# Shaping a minibinder against YtkD

Target, the putative 8-oxo-dGTP diphosphatase YtkD from Bacillota: MIKVNFYDLNEELNSKLLYAVIMARYKGKWIFVKHKERTTWEIPGGHREENEYINNAASRELFEETGAKCFDIKPVCIYSVDNGESETFGQLFCAEITHLEELPDSEIGEIKLFDSIPKNLTYPLIQPHLFKKVEKYYTLDINRSEKFICRRNQQQQ

Starting binder, 78 residues long: VSYDEDVLGYAVEELQRIFRDYFDLEERYGADPALRRAIQAATRRKIEAVLAEMERRGLADPEFIRYVLEYADWAFSD

Computed backbone of the complex, before any changes:
């Protein structure tokens, strides 16, 4: 019933993309986040803000949810969640974190590094599909057109 | 990422809630093998009941049902 679909990148669809989802690595492991009110793990990400490009939302959410200050980030694909009544769109990213700062004050209470996706997921019927898509991309020997970002705390640029 | 409820639909969110409840119970009581098996059996019955209702309503196909049950097996494994 729920279907997770994947599509090629399309910059003209930015206004339709509600979520940026970032599968990020740090020191060879995947970073997952835990909401302060939950006991389960999630892939970092969040809502695009009004008038925000999805790539900027991804960089912003990665810092806000993990404290990632310096990282290479690259879009992977557009995805959708089709629940049979409506279809919601987001964009998947991969990132390699090179500098991780203290966790900012947000809804996220904890981050953790895993060798692979954990079992106790907040969205077990969605997140494994997203993880597998990006994991396959990441484990290929791919010449990535990366953007290196050293995210400023407005004073460290 | 936290999704709004309308993204997922009621039946899928019910399944996800059943898994989240399982993980909470397993964390608290799973060190006792008899309790762990009982929790897993009860969880599987709840999942199967929701899947059967979804199938009756045309909301789940065989591939989706297989995925959910395989995920449950993986979640219940050591």

The binder's N-terminal loop lies against target strands carrying Tyr19, Val21 and Tyr79. Its first and third helices meet the target loop from Lys119 to Ile126, while another binder loop reaches the target's N-terminus. All structures and outcomes here are computed, and none rests on a binding measurement.

Each trial changes the best design so far. Residues belong to the binder unless identified as the target's.

## The N-termini of binder and target

Q: Val1 rests against target Tyr19, Val21 and Gly45, and its backbone hydrogen-bonds to target Glu42 and Ile43. What does V1A do?

A: Predicted binding is weaker. Ala1 makes no lasting contact, and Tyr3 loses its hydrogen bond to target Tyr79. A methyl group is probably too small to seat this end of the chain.

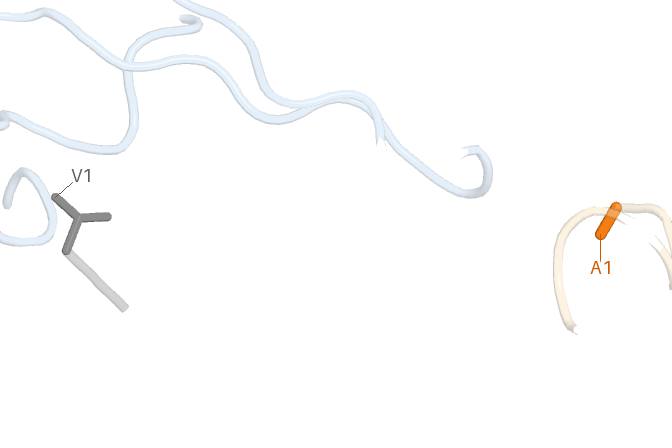
V1A, with the old binder overlaid on the new pose, the old side chain gray and the new orange; target residues, otherwise blue, are too distant to appear. Here and below, any dashes link polar atoms that lie close in one sampled model; a bond that most other predictions lack is treated as absent in the text.

Q: Leu59, in a loop, shares a backbone hydrogen bond with target Met1. How does L59E fare?

A: It scores above the starting design and is kept. The backbone bond persists, and Val12 and Met54 now touch target Met1, though the N-terminal loop loses some contacts. The glutamate side chain gains no partner that would explain the result.

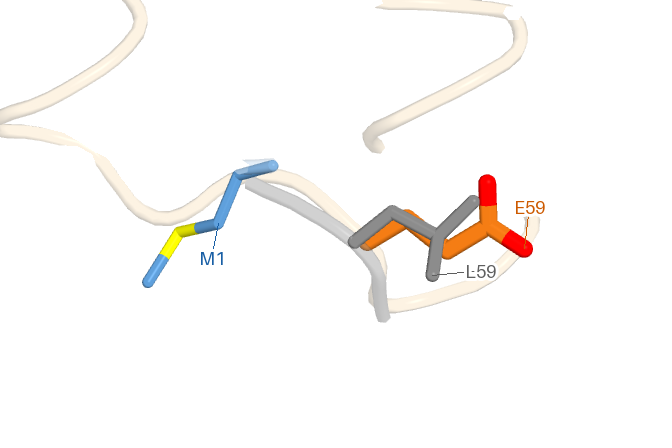
L59E beside target Met1.

## Helix 1 and its neighbours

Q: In helix 1, Leu15 touches target Leu125, while Gln16 lies along target Tyr123, Pro124 and Leu125, hydrogen-bonding to that leucine's backbone. What follows from L15A+Q16W?

A: Predicted binding is far weaker, and the binder can no longer be placed reliably. Lost hydrophobic contact, crowding by the indole ring, or both could be responsible.

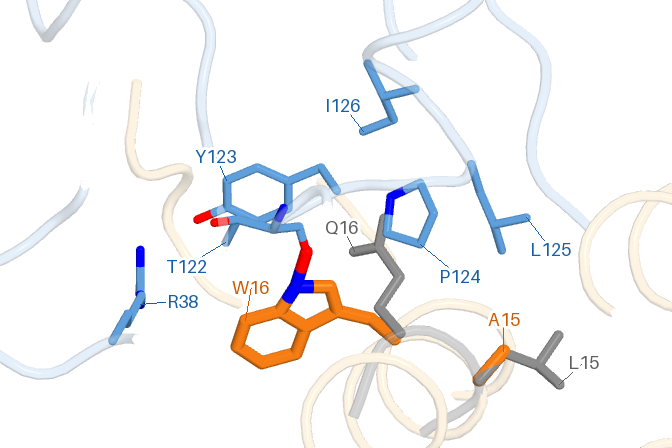
L15A+Q16W with target Tyr123, Pro124 and Leu125.

Q: The backbone of loop residue Asp6 hydrogen-bonds to target Asn83, and Phe23 in helix 1 meets target Thr40, Lys119 and Asn120. What about D6E+F23W?

A: The pair is expected to enhance affinity and is carried forward. Both positions retain their partners, while Val1 regains contacts with target Val21 and Ile43. The larger ring may cover its patch more fully, although this trial cannot separate the two changes.

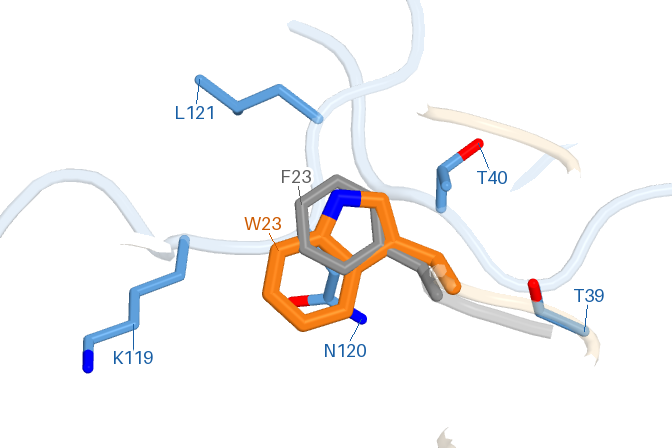
F23W with target Thr40, Lys119 and Asn120.

Q: Ser2 grazes target residues including His35, Arg38 and Glu42, and Leu15 leans on target Leu125. How does S2A+L15F compare?

A: It scores far below the best design so far. Phe15 still reaches target Leu125, but Ala2 has no stable partner, and Tyr3 and Asp4 lose hydrogen bonds to target Tyr79 and Tyr19, respectively. Either the missing hydroxyl or the added bulk might unsettle the N-terminal loop.

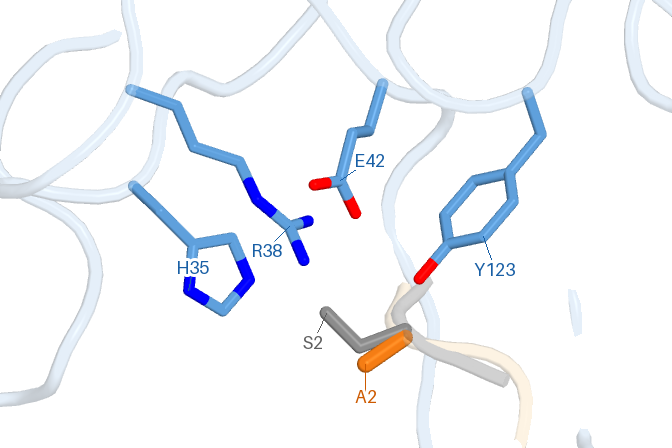
S2A with target His35, Arg38, Glu42 and Tyr123.

Q: In helix 1, Phe19 covers target Pro124. Arg20 hydrogen-bonds to the backbone of target Thr122 but sits near the like charge of target Arg38. What happens with F19R+R20I?

A: The pair is predicted to be very harmful, leaving no dependable model of the complex. Removing the charge repulsion may not compensate for losing a hydrogen bond and replacing an aromatic contact to proline with a charged group.

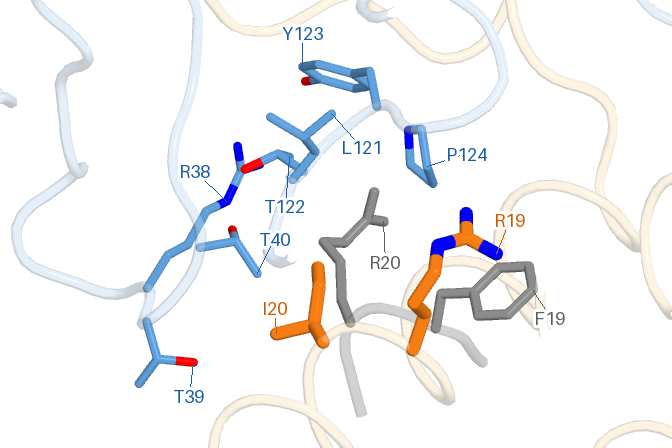
F19R+R20I with target Arg38, Thr122 and Pro124.

Q: Trp23 lies on target Thr40, Lys119 and Asn120. Trp74, in helix 3, holds target Lys119 through packing and a backbone hydrogen bond. What does W23F+W74F bring?

A: It is expected to reduce affinity. Both smaller rings keep their neighbours, but the hydrogen bond at position 74 disappears, as does Glu27's contact with target Thr39. Tryptophan may fit better at either position or both.

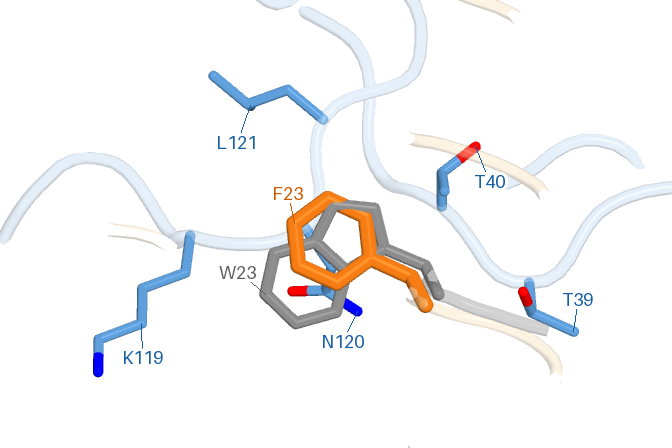
W23F with target Thr39, Thr40, Lys119 and Asn120.

Q: Gln16 hydrogen-bonds to the backbone of target Leu125. Tyr67, in helix 3, bonds to that of target Pro124 and touches target Leu125 and His129. How does Q16F+Y67A do?

A: It scores about level and is not adopted. Both hydrogen bonds vanish and Ala67 only brushes target Leu125, while Phe16 lies against target Tyr123, Pro124 and Leu125. The new ring may offset the losses, or those bonds may contribute little.

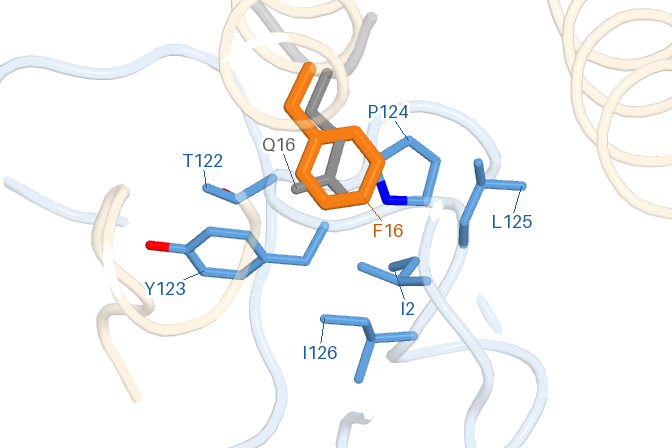
Q16F with target Tyr123, Pro124 and Leu125.

## The N-terminal loop and helix 1

Q: Val1 nestles against target Tyr19, Val21, Gly45 and Gly46, with backbone bonds to target Glu42 and Ile43. What is the effect of V1M?

A: Predicted binding is essentially unchanged, and valine stays. The methionine only skims target Gly45, Gly46, Glu65 and Glu107. These sparse contacts do not explain why it is tolerated when alanine is not.

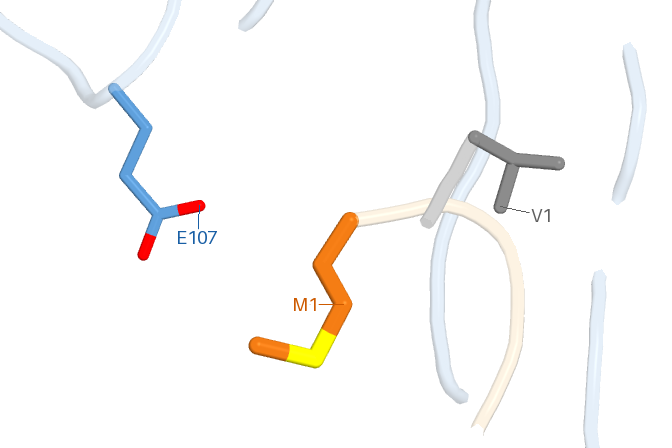
V1M near target Glu107, with the old binder overlaid on the new pose.

Q: Ser2 lightly touches target Tyr19, His35, Arg38, Glu42 and Tyr123, and Trp23 covers target Thr40, Lys119 and Asn120. Where does S2N+W23F land?

A: It scores below the best design so far. Asn2 grazes target Tyr19 and Tyr123, Phe23 keeps the same partners, and Val1 loses target Val21 and Ile43. This second decline involving Phe23 suggests a preference for tryptophan, though neither trial isolates it.

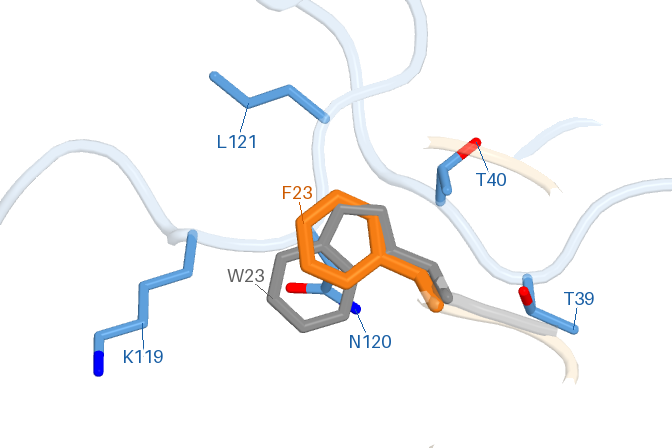
W23F with target Thr40, Lys119 and Asn120.

Q: Tyr3 sits among target Tyr19, Tyr79, Tyr123 and Ile126, hydrogen-bonding to target Tyr79, while Gly9 just reaches target Asn83. What comes of Y3R+G9S?

A: Predicted binding is much weaker. Ser9 remains marginal, Arg3 finds no lasting partner, and Val1 loses its backbone bonds. A flexible, charged chain probably substitutes poorly in this aromatic cluster, though replacing glycine could also strain the loop.

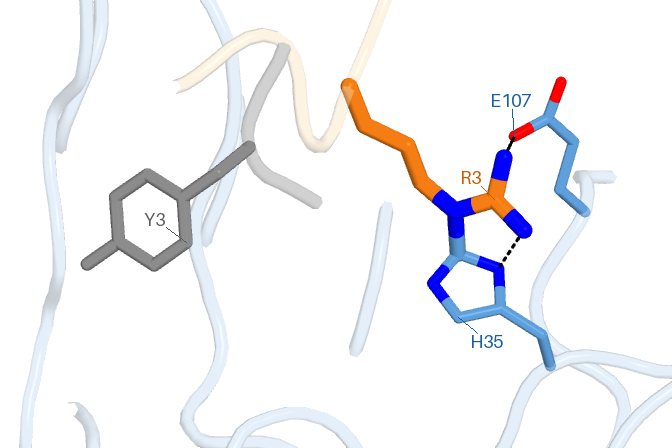
Y3R near target His35 and Glu107, with the old binder overlaid on the new pose.

Q: Gln16 and Arg20 hydrogen-bond to the backbones of target Leu125 and Thr122, respectively, with Arg20 close to target Arg38. How does Q16R+R20Q fare?

A: The pair is predicted to be helpful and is kept. Arg16 rests on target Tyr123, Gln20 hydrogen-bonds to target Thr40, and Ser2 gains a bond to target Arg38. Relief of charge repulsion is a plausible reason, but either change could contribute.

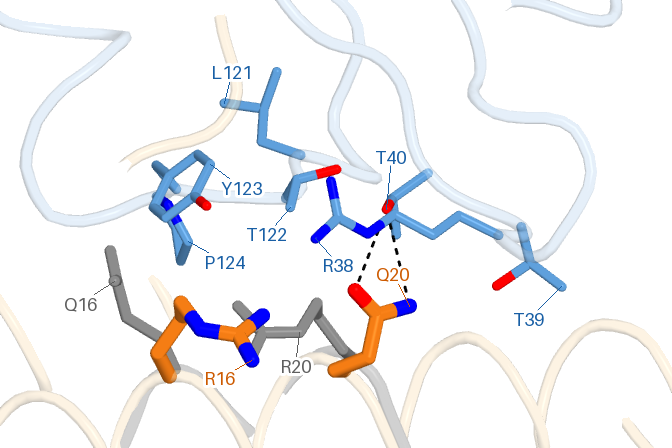
Q16R+R20Q with target Arg38, Thr40 and Tyr123.

Q: Val1 contacts target Tyr19, Val21 and Gly45, and Glu6 bonds through its backbone to target Asn83. What does V1M+E6D do?

A: It is predicted to be harmless but brings no gain, so it is set aside. This time methionine occupies valine's site, though without the bond to target Ile43. Asp6 keeps the backbone bond, which probably suits either acidic residue.

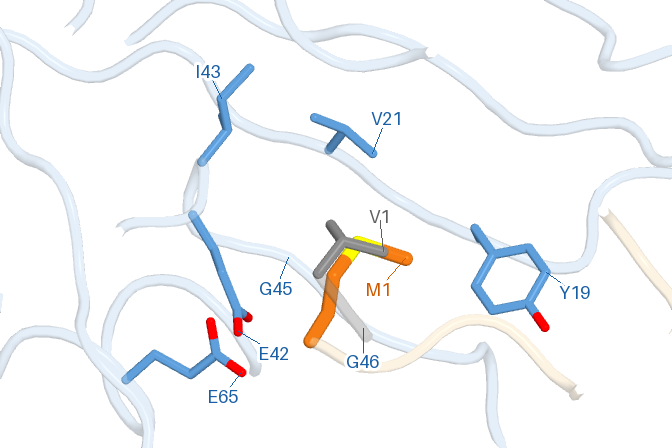
V1M with target Tyr19, Val21, Glu42 and Gly45.

## Around the target's N-terminus and Lys119 loop

Q: Glu59 pairs its backbone with that of target Met1. What about E59Y?

A: The design scores about the same, so glutamate remains. Tyr59 makes the same backbone bond, suggesting that negative charge is not required here.

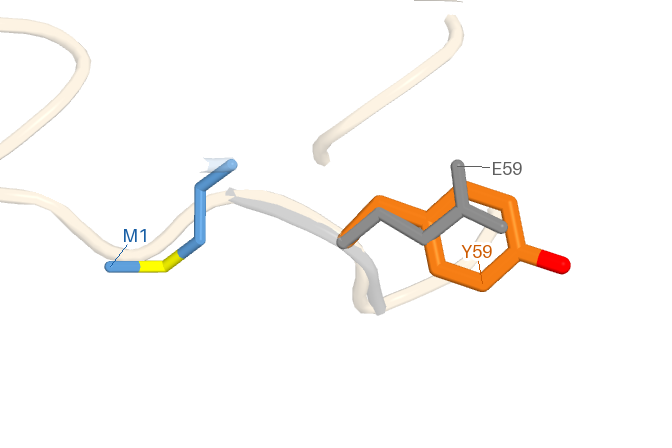
E59Y beside target Met1.

Q: Loop residue Leu8 touches target Ile2, Tyr123 and Ile126, and Phe19 lies over target Pro124. How does L8Y+F19L compare?

A: Predicted binding is weaker. Tyr8 loses target Ile2, Leu19 still meets target Pro124, and Phe64 and Val68 lose contact with target Leu125. The altered side-chain shapes may shift how helix 3 sits.

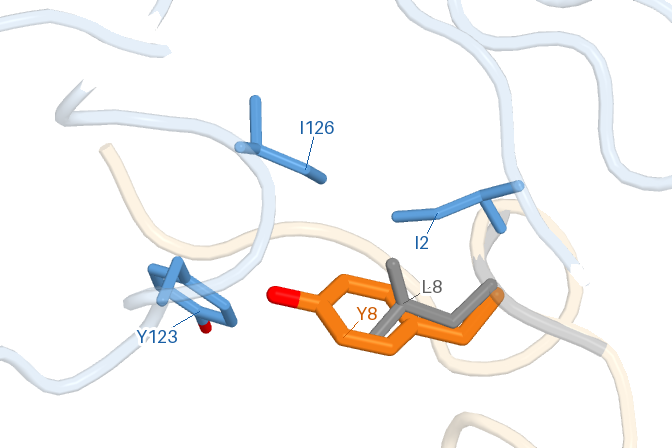
L8Y with target Ile2, Tyr123 and Ile126.

Q: Trp74 lies against target Lys119 and hydrogen-bonds to it through the backbone. What follows from W74Y?

A: Expected affinity hardly moves, and tryptophan is retained. Tyr74 preserves both interactions, so either ring seems able to lie along the lysine.

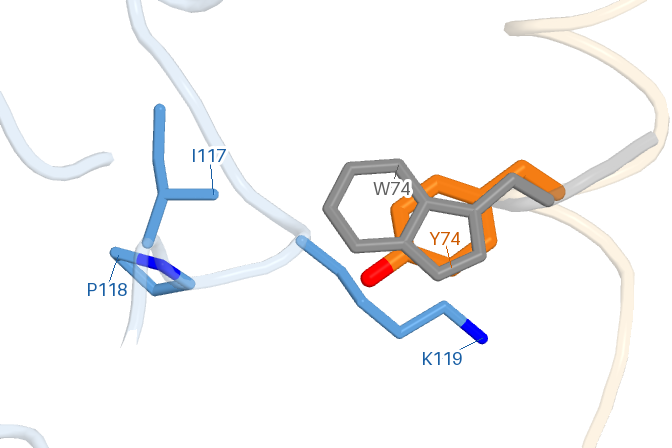
W74Y with target Ile117, Pro118 and Lys119.

## The whole interface

The overall best design carries D6E+Q16R+R20Q+F23W+L59E. It scores far above the start, with a confidently predicted interface.

Its sequence: VSYDEEVLGYAVEELRRIFQDYWDLEERYGADPALRRAIQAATRRKIEAVLAEMERRGEADPEFIRYVLEYADWAFSD

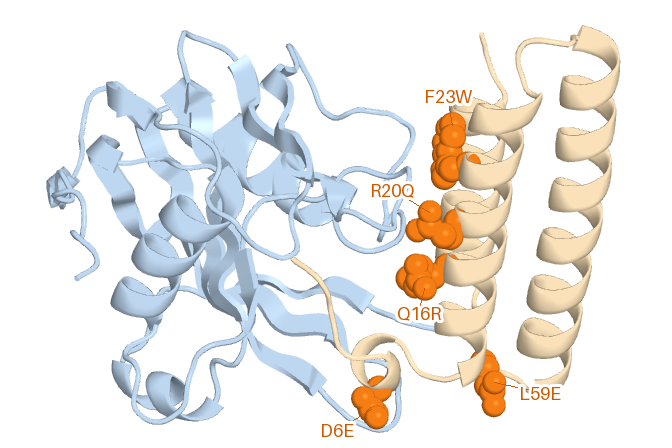
The final complex, with the target pale blue, the binder pale orange and side chains that differ from the start as orange spheres.

The predictions favor a well-seated N-terminal loop, with valine or methionine at position 1, serine at 2 and tyrosine at 3 among the target's tyrosines. They also favor hydrophobic cover for the target's Tyr123 to Ile126 stretch, supplied by Leu8, Leu15, Phe19 and helix 3. On helix 1 they prefer neutral, polar Gln20 together with Arg16, and probably tryptophan at 23. There is latitude at 6 (aspartate or glutamate), 59 (glutamate or tyrosine) and 74 (tryptophan or tyrosine).

They disfavor alanine at position 1 and, on the less certain evidence of paired changes, arginine in place of the rings at 3 or 19, replacement of Ser2, and resizing of Leu8 or Leu15.